# Fitting a nanobody to a viral GroES

How can a binder cover greasy side chains while also satisfying nearby acids and exposed backbone? That is the problem at this site on co-chaperonin GroES from an uncultured virus, a surface of loops, strands and short helical stretches.

Target sequence: MSQIKFQPLRDWVVFNIPNIEKTDSGIIVPDQAKPSMTSNIVEVLAAGPDCKMVKEGDTVLVHPESPALVINVHSKEYACVNEFQVVGIVE

Starting nanobody (VHH): QVQLQESGGGLVQAGGSLRLSCAASERTFSAFNMGWFRQAPGREREFLAQISSDGDITYYAESVKDRTTISRDNAKNTVYLEMNNLNADDTGIYFCAARLLWGRPRPEAYTYWGQGTQVTVSS

Modelled complex:
Amino acid sequence: MSQIKFQPLRDWVVFNIPNIEKTDSGIIVPDQAKPSMTSNIVEVLAAGPDCKMVKEGDTVLVHPESPALVINVHSKEYACVNEFQVVGIVE
Amino acid sequence: QVQLQESGGGLVQAGGSLRLSCAASERTFSAFNMGWFRQAPGREREFLAQISSDGDITYYAESVKDRTTISRDNAKNTVYLEMNNLNADDTGIYFCAARLLWGRPRPEAYTYWGQGTQVTVSS
Repeated sequence: MSQIKFQPLRDWVVFNIPNIEKTDSGIIVPDQAKPSMTSNIVEVLAAGPDCKMVKEGDTVLVHPESPALVINVHSKEYACVNEFQVVGIVE
Repeated sequence: QVQLQESGGGLVQAGGSLRLSCAASERTFSAFNMGWFRQAPGREREFLAQISSDGDITYYAESVKDRTTISRDNAKNTVYLEMNNLNADDTGIYFCAARLLWGRPRPEAYTYWGQGTQVTVSS
């Protein structure tokens, strides 16, 4: 089901690194070249089974003071936070 | 892990300038917003400057904005801090730090920290 072929555990929420540059393969990163940095609105690529509200495909606002981590999965880098650090789901 | 290493600290005369560098060991450096902090003995860690991952946006603490410049060179995975007109209150350990999200420069928002470099200002 997950597009990134990665199932986070607990309540981890995974999203694209907001400022990622294009890869050598030409894979298109989100074209909003840091357009929502101040809002920290991201699309959830995968969500852990303990997430109560956040799920894959949601657009969420992450608290800007969250110390988001970088993870490397299948030679691609992503960001993650715990669901606790998500302020809300944007509809 | 992002590993950050500051350099360029040491003894500086009052009225002089400091130029610090922070090198990152990670090729994803260009994804990070970068900040500089300092800590004087017996005081809390103080924010100095923050620069966006592409270098286009900077933010400075009011107390130092007149004499401080943050810059970055993504080709060299390096962020810089320049500060002029130093005085004894500028003595302390200077840290670079990295965060993925942009916002108020609270220390808790930064995920990765260097070990710091000592700057001592003498009269």

All structures and binding outcomes here are computed, not measured. Each mutant is compared with the template, the best design so far. Mutations are always in the binder, target residues are marked as such, and numbering is sequential along each chain, following no antibody scheme.

## 1. p.Ser53Leu

Problem: What does p.Ser53Leu do in CDR2?

Solution: Predicted affinity is lower, so the template stays. Serine has no steady partner, whereas leucine reaches target Ile20. That added contact does not explain the loss.

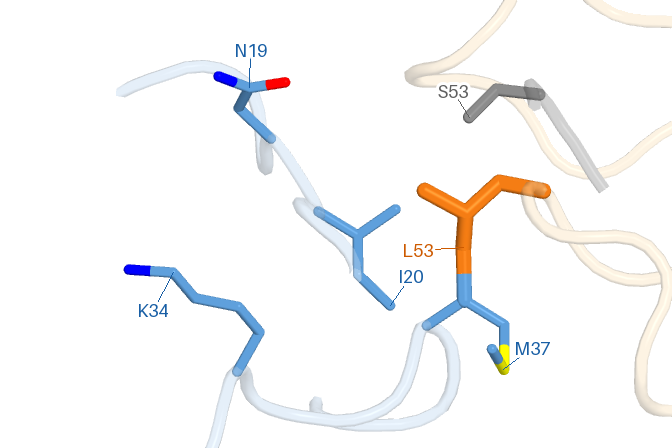
p.Ser53Leu, old side chain gray and new orange, with target Asn19, Ile20, Lys34 and Met37 in blue. In every panel, a dashed line is a polar contact in that particular model; the text follows the consensus of the predictions, so the two can differ.

## 2. p.Glu108Asp and p.Tyr110Leu

Problem: How does CDR3 respond to p.Glu108Asp with p.Tyr110Leu?

Solution: Computed binding goes down sharply, and no reliable pose emerges. Glu108 only grazes target Glu65 and Pro67, and Tyr110 has no lasting contact, so either may instead support the loop's shape.

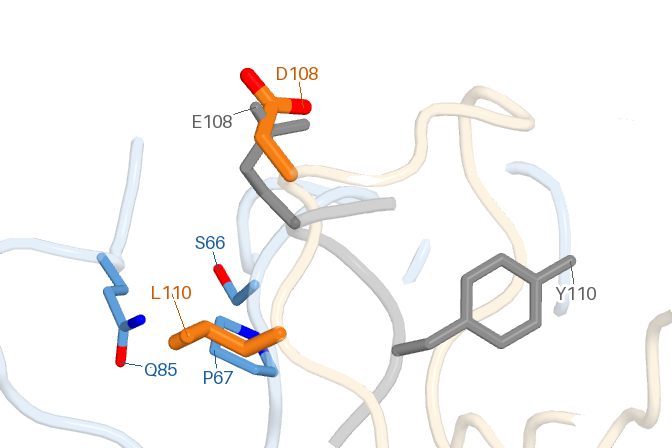
p.Glu108Asp and p.Tyr110Leu, overlaid on the template's pose, with target Ser66, Pro67 and Gln85.

## 3. p.Asn33Thr and p.Thr111Leu

Problem: What follows from p.Asn33Thr in CDR1 plus p.Thr111Leu in CDR3?

Solution: The predicted effect is strongly negative, leaving the pose uncertain. Asn33 has no steady partner, while Thr111 hydrogen-bonds to the backbone of target Pro67 and Ala68. Leucine may crowd that spot, though neither mutation is tested alone.

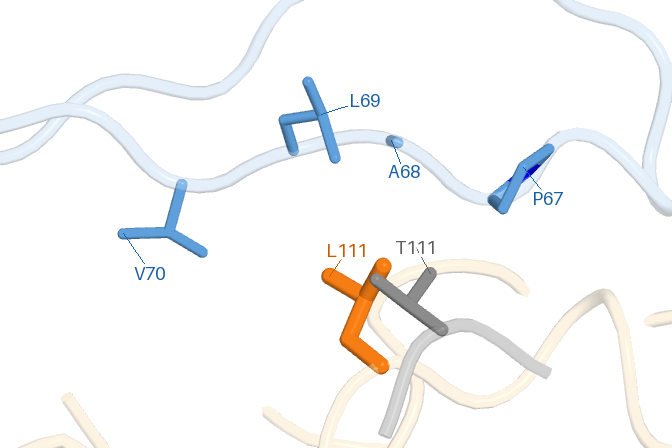
p.Thr111Leu beside target Pro67, Ala68, Leu69 and Val70.

## 4. p.Thr28Val and p.Leu100Ile

Problem: How do p.Thr28Val in CDR1 and p.Leu100Ile in CDR3 fare?

Solution: The modelled interface improves, and this mutant becomes the template. Val28 rests against target Glu77 as threonine does. Ile100 keeps target Ala68 and Val70 and adds Pro18 as the pose shifts. Its branching may suit this nonpolar patch, but the credit belongs to the pair.

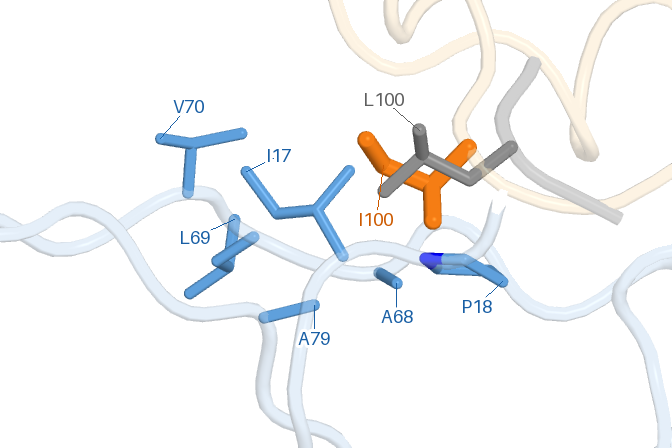
p.Leu100Ile among target Ile17, Pro18, Ala68 and Val70.

## 5. p.Arg104Gly and p.Arg106Ser

Problem: What if p.Arg104Gly and p.Arg106Ser remove two CDR3 charges?

Solution: Computed binding goes down. Ser106 still touches target Glu65, but arginine's salt bridge is gone, a likely cost. Position 104 trades a faint contact with target Glu65 for one with Pro35, which binder Tyr59 now also meets.

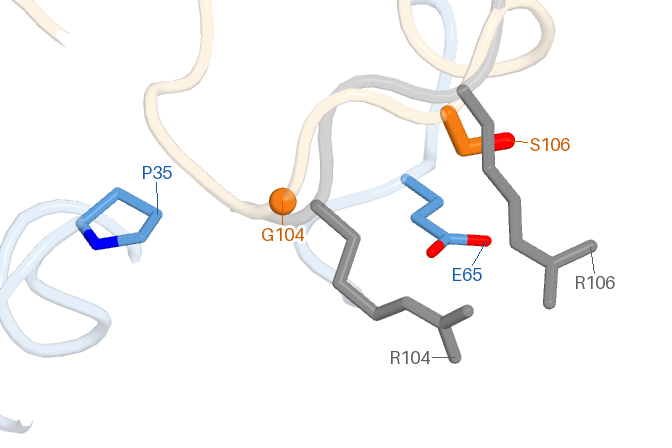
p.Arg104Gly and p.Arg106Ser with target Pro35 and Glu65.

## 6. p.Val28Trp and p.Ile100Phe

Problem: What do the aromatic rings of p.Val28Trp and p.Ile100Phe bring?

Solution: Predicted affinity is far lower, with no trustworthy pose. Val28 already touches target Glu77, and Ile100 target Pro18, Ala68 and Val70, so either ring may be too bulky.

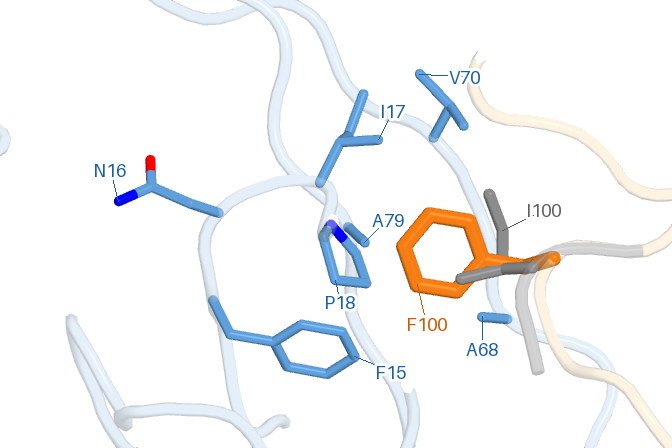
p.Ile100Phe near target Phe15, Pro18, Ala68 and Val70.

## 7. p.Arg106Phe

Problem: What does p.Arg106Phe do alone?

Solution: The predicted effect is negative. Phenylalanine lies against target Glu65 but cannot form arginine's salt bridge. As with serine, contact without charge seems insufficient.

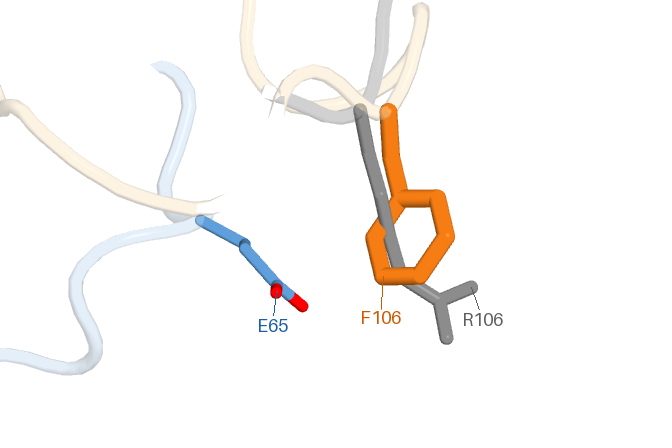
p.Arg106Phe next to target Glu65.

## 8. p.Arg99Gln and p.Tyr112Arg

Problem: What happens when p.Arg99Gln and p.Tyr112Arg move a charge along CDR3?

Solution: The modelled interface deteriorates severely, and the binder cannot be placed reliably. In the template, Arg99 and Tyr112 hydrogen-bond to the backbone of target Pro64 and Val70, respectively. Disturbing either anchor could be responsible.

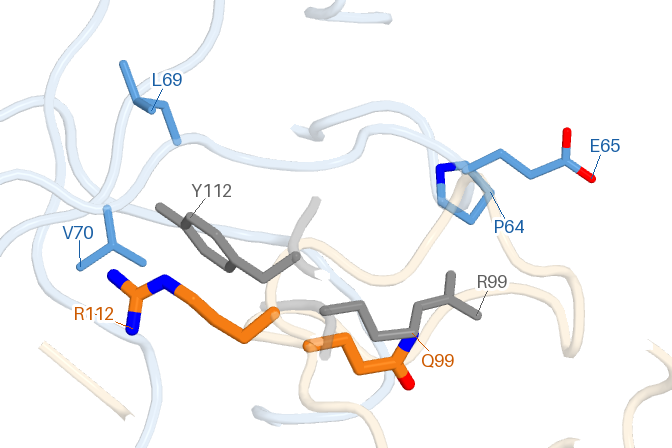
p.Arg99Gln and p.Tyr112Arg with target Pro64, Glu65, Leu69 and Val70.

## 9. p.Leu101Phe

Problem: How does p.Leu101Phe in CDR3 fare?

Solution: Predicted affinity is higher, and Phe101 joins the template. The ring keeps leucine's contacts with target Asn40, Val62, Pro64 and Ser66, adding Phe15, Ser39 and Ala68. Filling this largely nonpolar pocket apparently outweighs the loss of binder Trp102's backbone hydrogen bond to target Asn40.

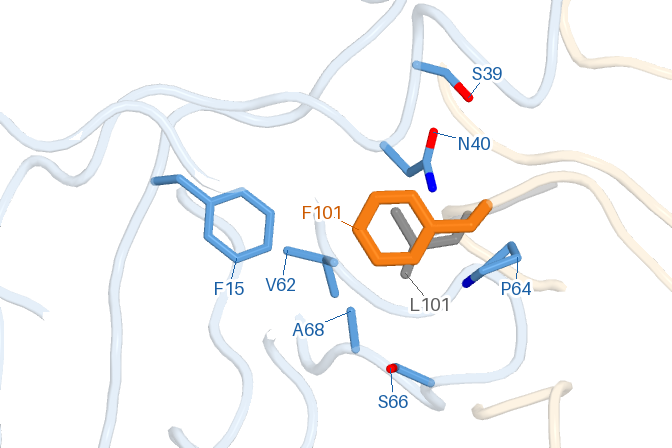
p.Leu101Phe among target Phe15, Ser39, Asn40, Val62, Pro64, Ser66 and Ala68.

## 10. p.Pro107Glu

Problem: What does the acid introduced by p.Pro107Glu do in CDR3?

Solution: Computed binding is essentially unchanged, and the template keeps proline. Neither residue steadily engages the target, which may explain the tolerance.

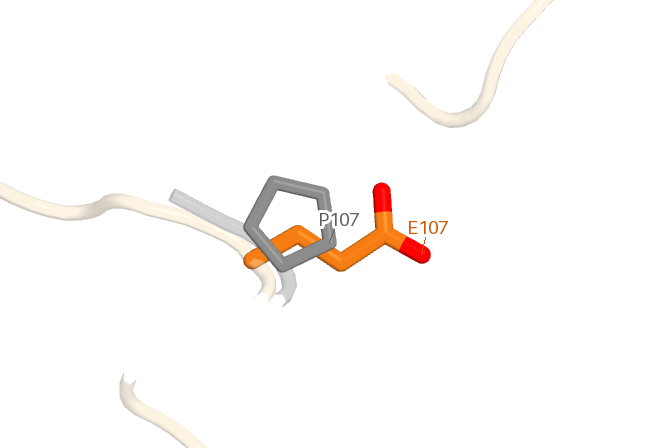
p.Pro107Glu, with no target residue near enough to draw.

## 11. p.Val28Ser and p.Arg99Lys

Problem: What comes of pairing p.Val28Ser with p.Arg99Lys?

Solution: The predicted effect is strongly negative. Ser28 gains a hydrogen bond to target Glu77, but Lys99 loses arginine's bond to the target Pro64 backbone, and binder Phe101 leaves target Ser66. Charge alone may not replace arginine's reach and geometry.

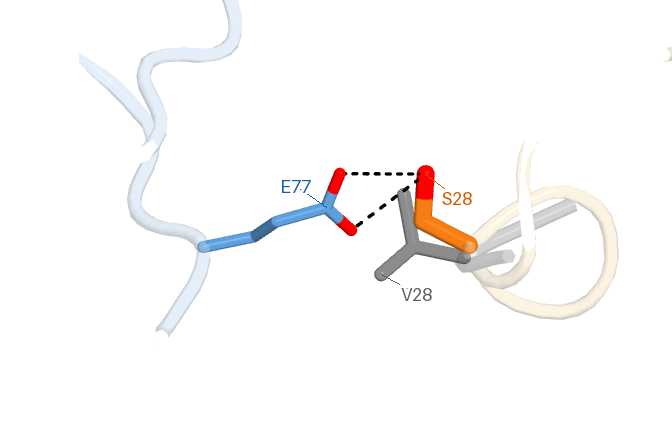
p.Val28Ser by target Glu77, with the old binder overlaid on the new pose.

## 12. p.Tyr112Leu

Problem: What is the effect of p.Tyr112Leu?

Solution: The modelled interface deteriorates. Leucine loses both tyrosine's packing and its hydrogen bond at target Val70, suggesting that the longer, hydroxyl-bearing ring matters. Binder Thr111 gains packing against target Ala68, while binder Phe101 loses target Ser66.

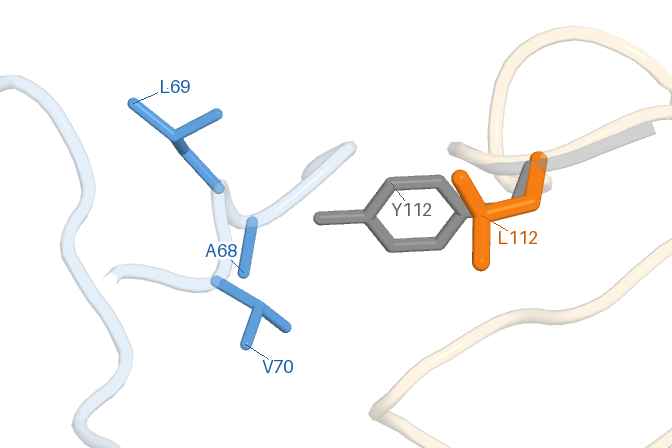
p.Tyr112Leu beside target Ala68, Leu69 and Val70.

## 13. p.Ser53Asp and p.Trp102Leu

Problem: How does p.Ser53Asp fare alongside p.Trp102Leu in CDR3?

Solution: Predicted affinity is lower. Asp53 merely brushes target Asn19. Leu102 exchanges tryptophan's packing against target Ser36 for glancing contacts with target Ser36, Ser39 and Pro64, so lost surface may contribute.

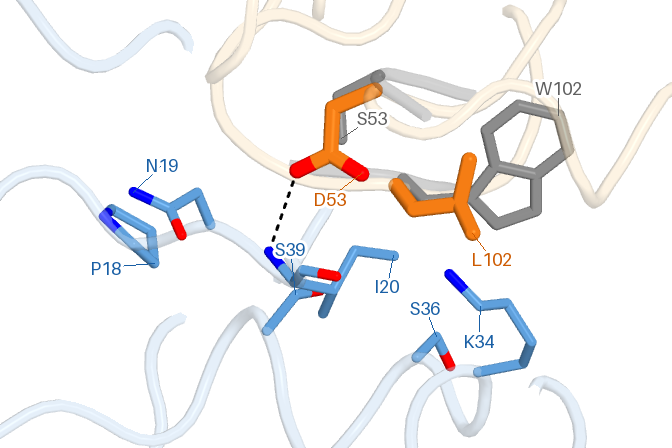
p.Ser53Asp and p.Trp102Leu near target Asn19, Ile20, Ser36 and Ser39.

## 14. p.Ala109Arg

Problem: What does p.Ala109Arg, another positive charge in CDR3, do?

Solution: Computed binding goes down steeply, with no dependable pose. Ala109 sits directly against target Glu65, probably leaving too little room for arginine despite its complementary charge.

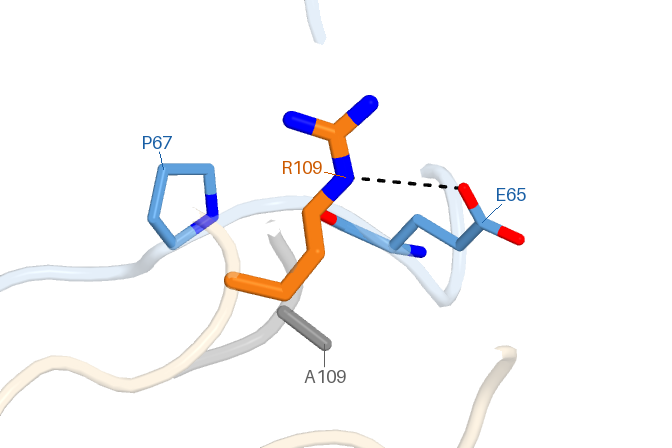
p.Ala109Arg with target Glu65 and Pro67.

## 15. p.Arg106Lys and p.Thr111Val

Problem: What results from p.Arg106Lys with p.Thr111Val?

Solution: The predicted effect is negative. Lys106 retains the salt bridge to target Glu65. Val111 still touches target Pro67 but loses threonine's hydrogen bonds, and binder Tyr112 loses its bond to target Val70. A methyl replacing the hydroxyl may sit poorly against polar backbone.

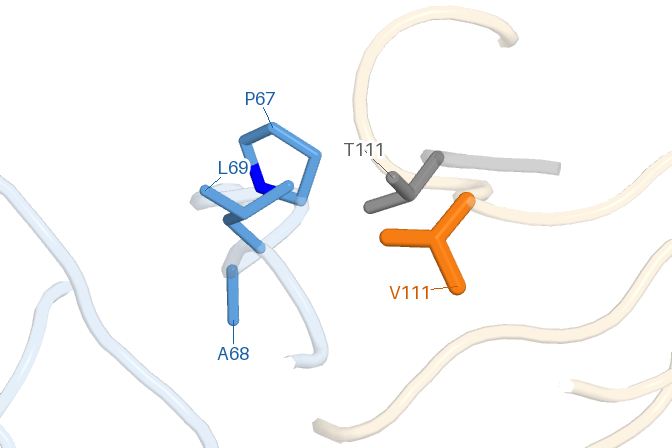
p.Thr111Val beside target Pro67, Ala68 and Leu69.

## 16. p.Phe32Tyr and p.Trp102Val

Problem: How do p.Phe32Tyr in CDR1 and p.Trp102Val act together?

Solution: The modelled interface deteriorates greatly. Tyr32 stays on target Val70, while Val102 keeps target Ser36 and adds Ile20 and a backbone hydrogen bond to Ser39. The pose shifts, perhaps at a greater cost: binder Phe101 swaps target Ser66 for Pro18, and binder Tyr112 loses its bond to target Val70.

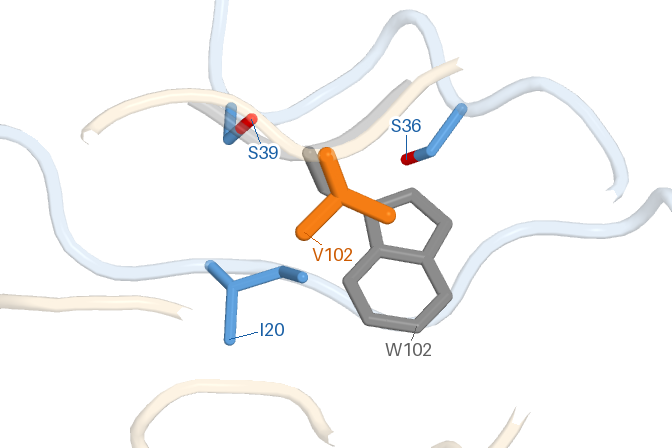
p.Trp102Val with target Ile20, Ser36 and Ser39, the old binder overlaid on the new pose.

## 17. p.Asp56Phe and p.Thr111Ala

Problem: What follows from p.Asp56Phe in CDR2 with p.Thr111Ala?

Solution: Computed binding goes up, and both mutations enter the template. Position 56 has no steady contact before or after. Ala111 keeps target Pro67 but loses threonine's hydrogen bonds, and binder Phe101 loses target Ser66. The contacts do not explain the gain, though alanine may fit more easily than valine or leucine.

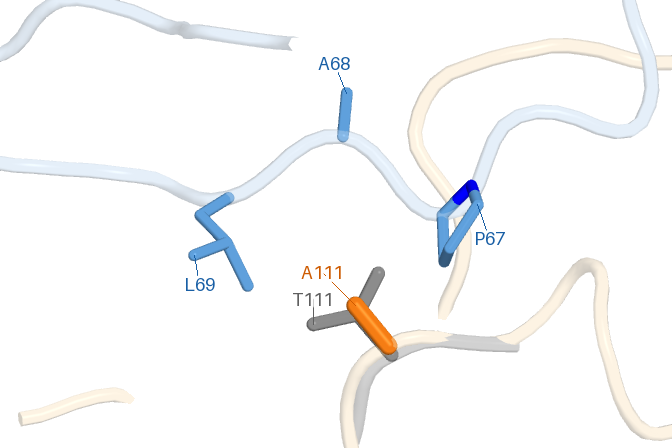
p.Thr111Ala beside target Pro67, Ala68 and Leu69.

## 18. p.Gly103Lys

Problem: What happens when p.Gly103Lys adds a side chain to CDR3?

Solution: Predicted affinity is much lower. Unlike glycine, lysine meets target Pro64, but binder Arg104 loses its packing against target Glu65. The loop may need glycine's flexibility or small size.

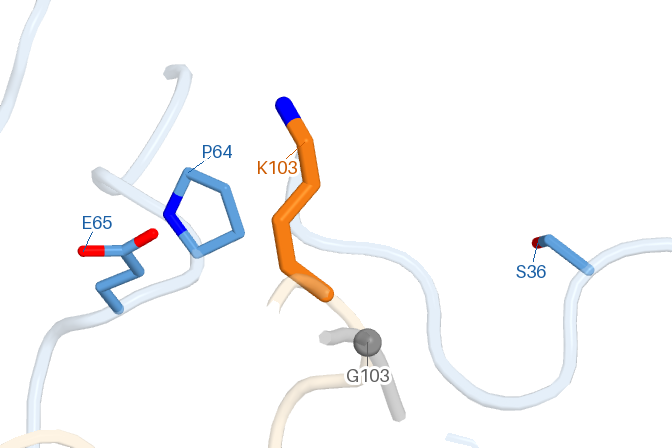
p.Gly103Lys near target Ser36, Pro64 and Glu65.

## 19. p.Glu26Asn and p.Phe101Lys

Problem: How does p.Glu26Asn in CDR1 combine with p.Phe101Lys?

Solution: The predicted effect is strongly negative, and no convincing pose remains. Asn26 removes a like charge near target Glu77, but any relief is probably overwhelmed by putting lysine in the pocket lined by target Phe15, Val62 and Pro64.

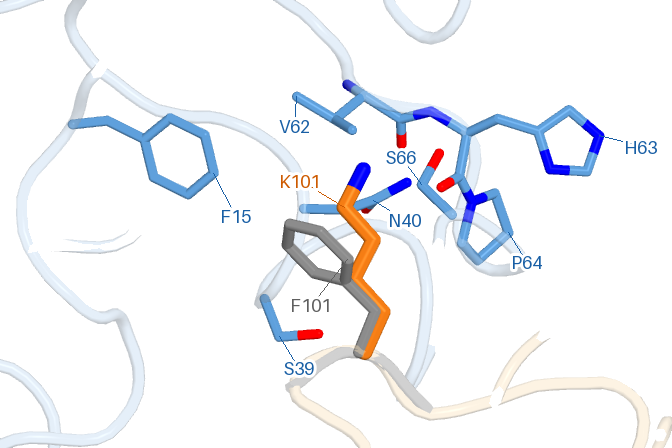
p.Phe101Lys, overlaid on the template's pose, among target Phe15, Asn40, Val62 and Pro64.

## What the predictions favor

The best design is mutant 17, carrying p.Thr28Val, p.Asp56Phe, p.Leu100Ile, p.Leu101Phe and p.Thr111Ala. Its predicted affinity is far higher than the starting nanobody's, and its interface is modelled with confidence.

Final sequence: QVQLQESGGGLVQAGGSLRLSCAASERVFSAFNMGWFRQAPGREREFLAQISSDGFITYYAESVKDRTTISRDNAKNTVYLEMNNLNADDTGIYFCAARIFWGRPRPEAYAYWGQGTQVTVSS

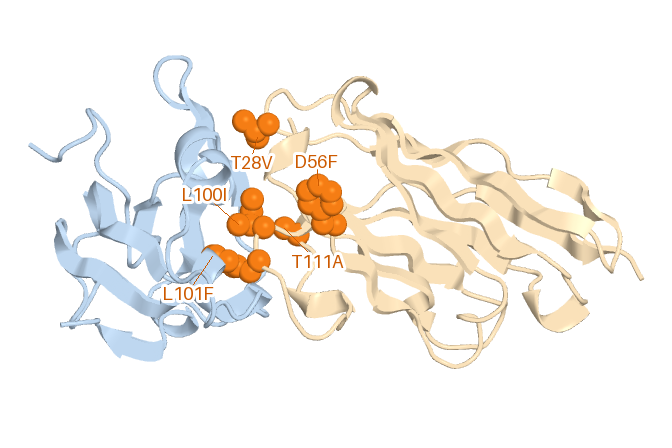
The final complex, target pale blue and binder pale orange, with side chains that differ from the start as orange spheres.

CDR3 carries most of the modelled interface. The predictions favor a nonpolar center, with aromatic Phe101 against target Phe15, Val62 and Pro64, and branched Ile100 against target Pro18 and Ala68. Of the retained mutations, only p.Leu101Phe is tested alone.

Around that center, they favor Arg99 and Tyr112 for hydrogen bonds to target backbone, and a positive Arg106, joined by Arg104, for salt bridges to target Glu65. Bulky Trp102 and small residues at binder positions 103, 109 and 111 also appear preferred. In CDR1, Val28 covers target Ile17 and Glu77, and binder Phe32 covers target Val70.

The predictions argue against long side chains at the small positions and against removing Arg106's charge or Tyr112's ring. On the weaker evidence of paired mutations, they also disfavor replacing Arg99, enlarging positions 28 and 100 together, and burying a charge at 101.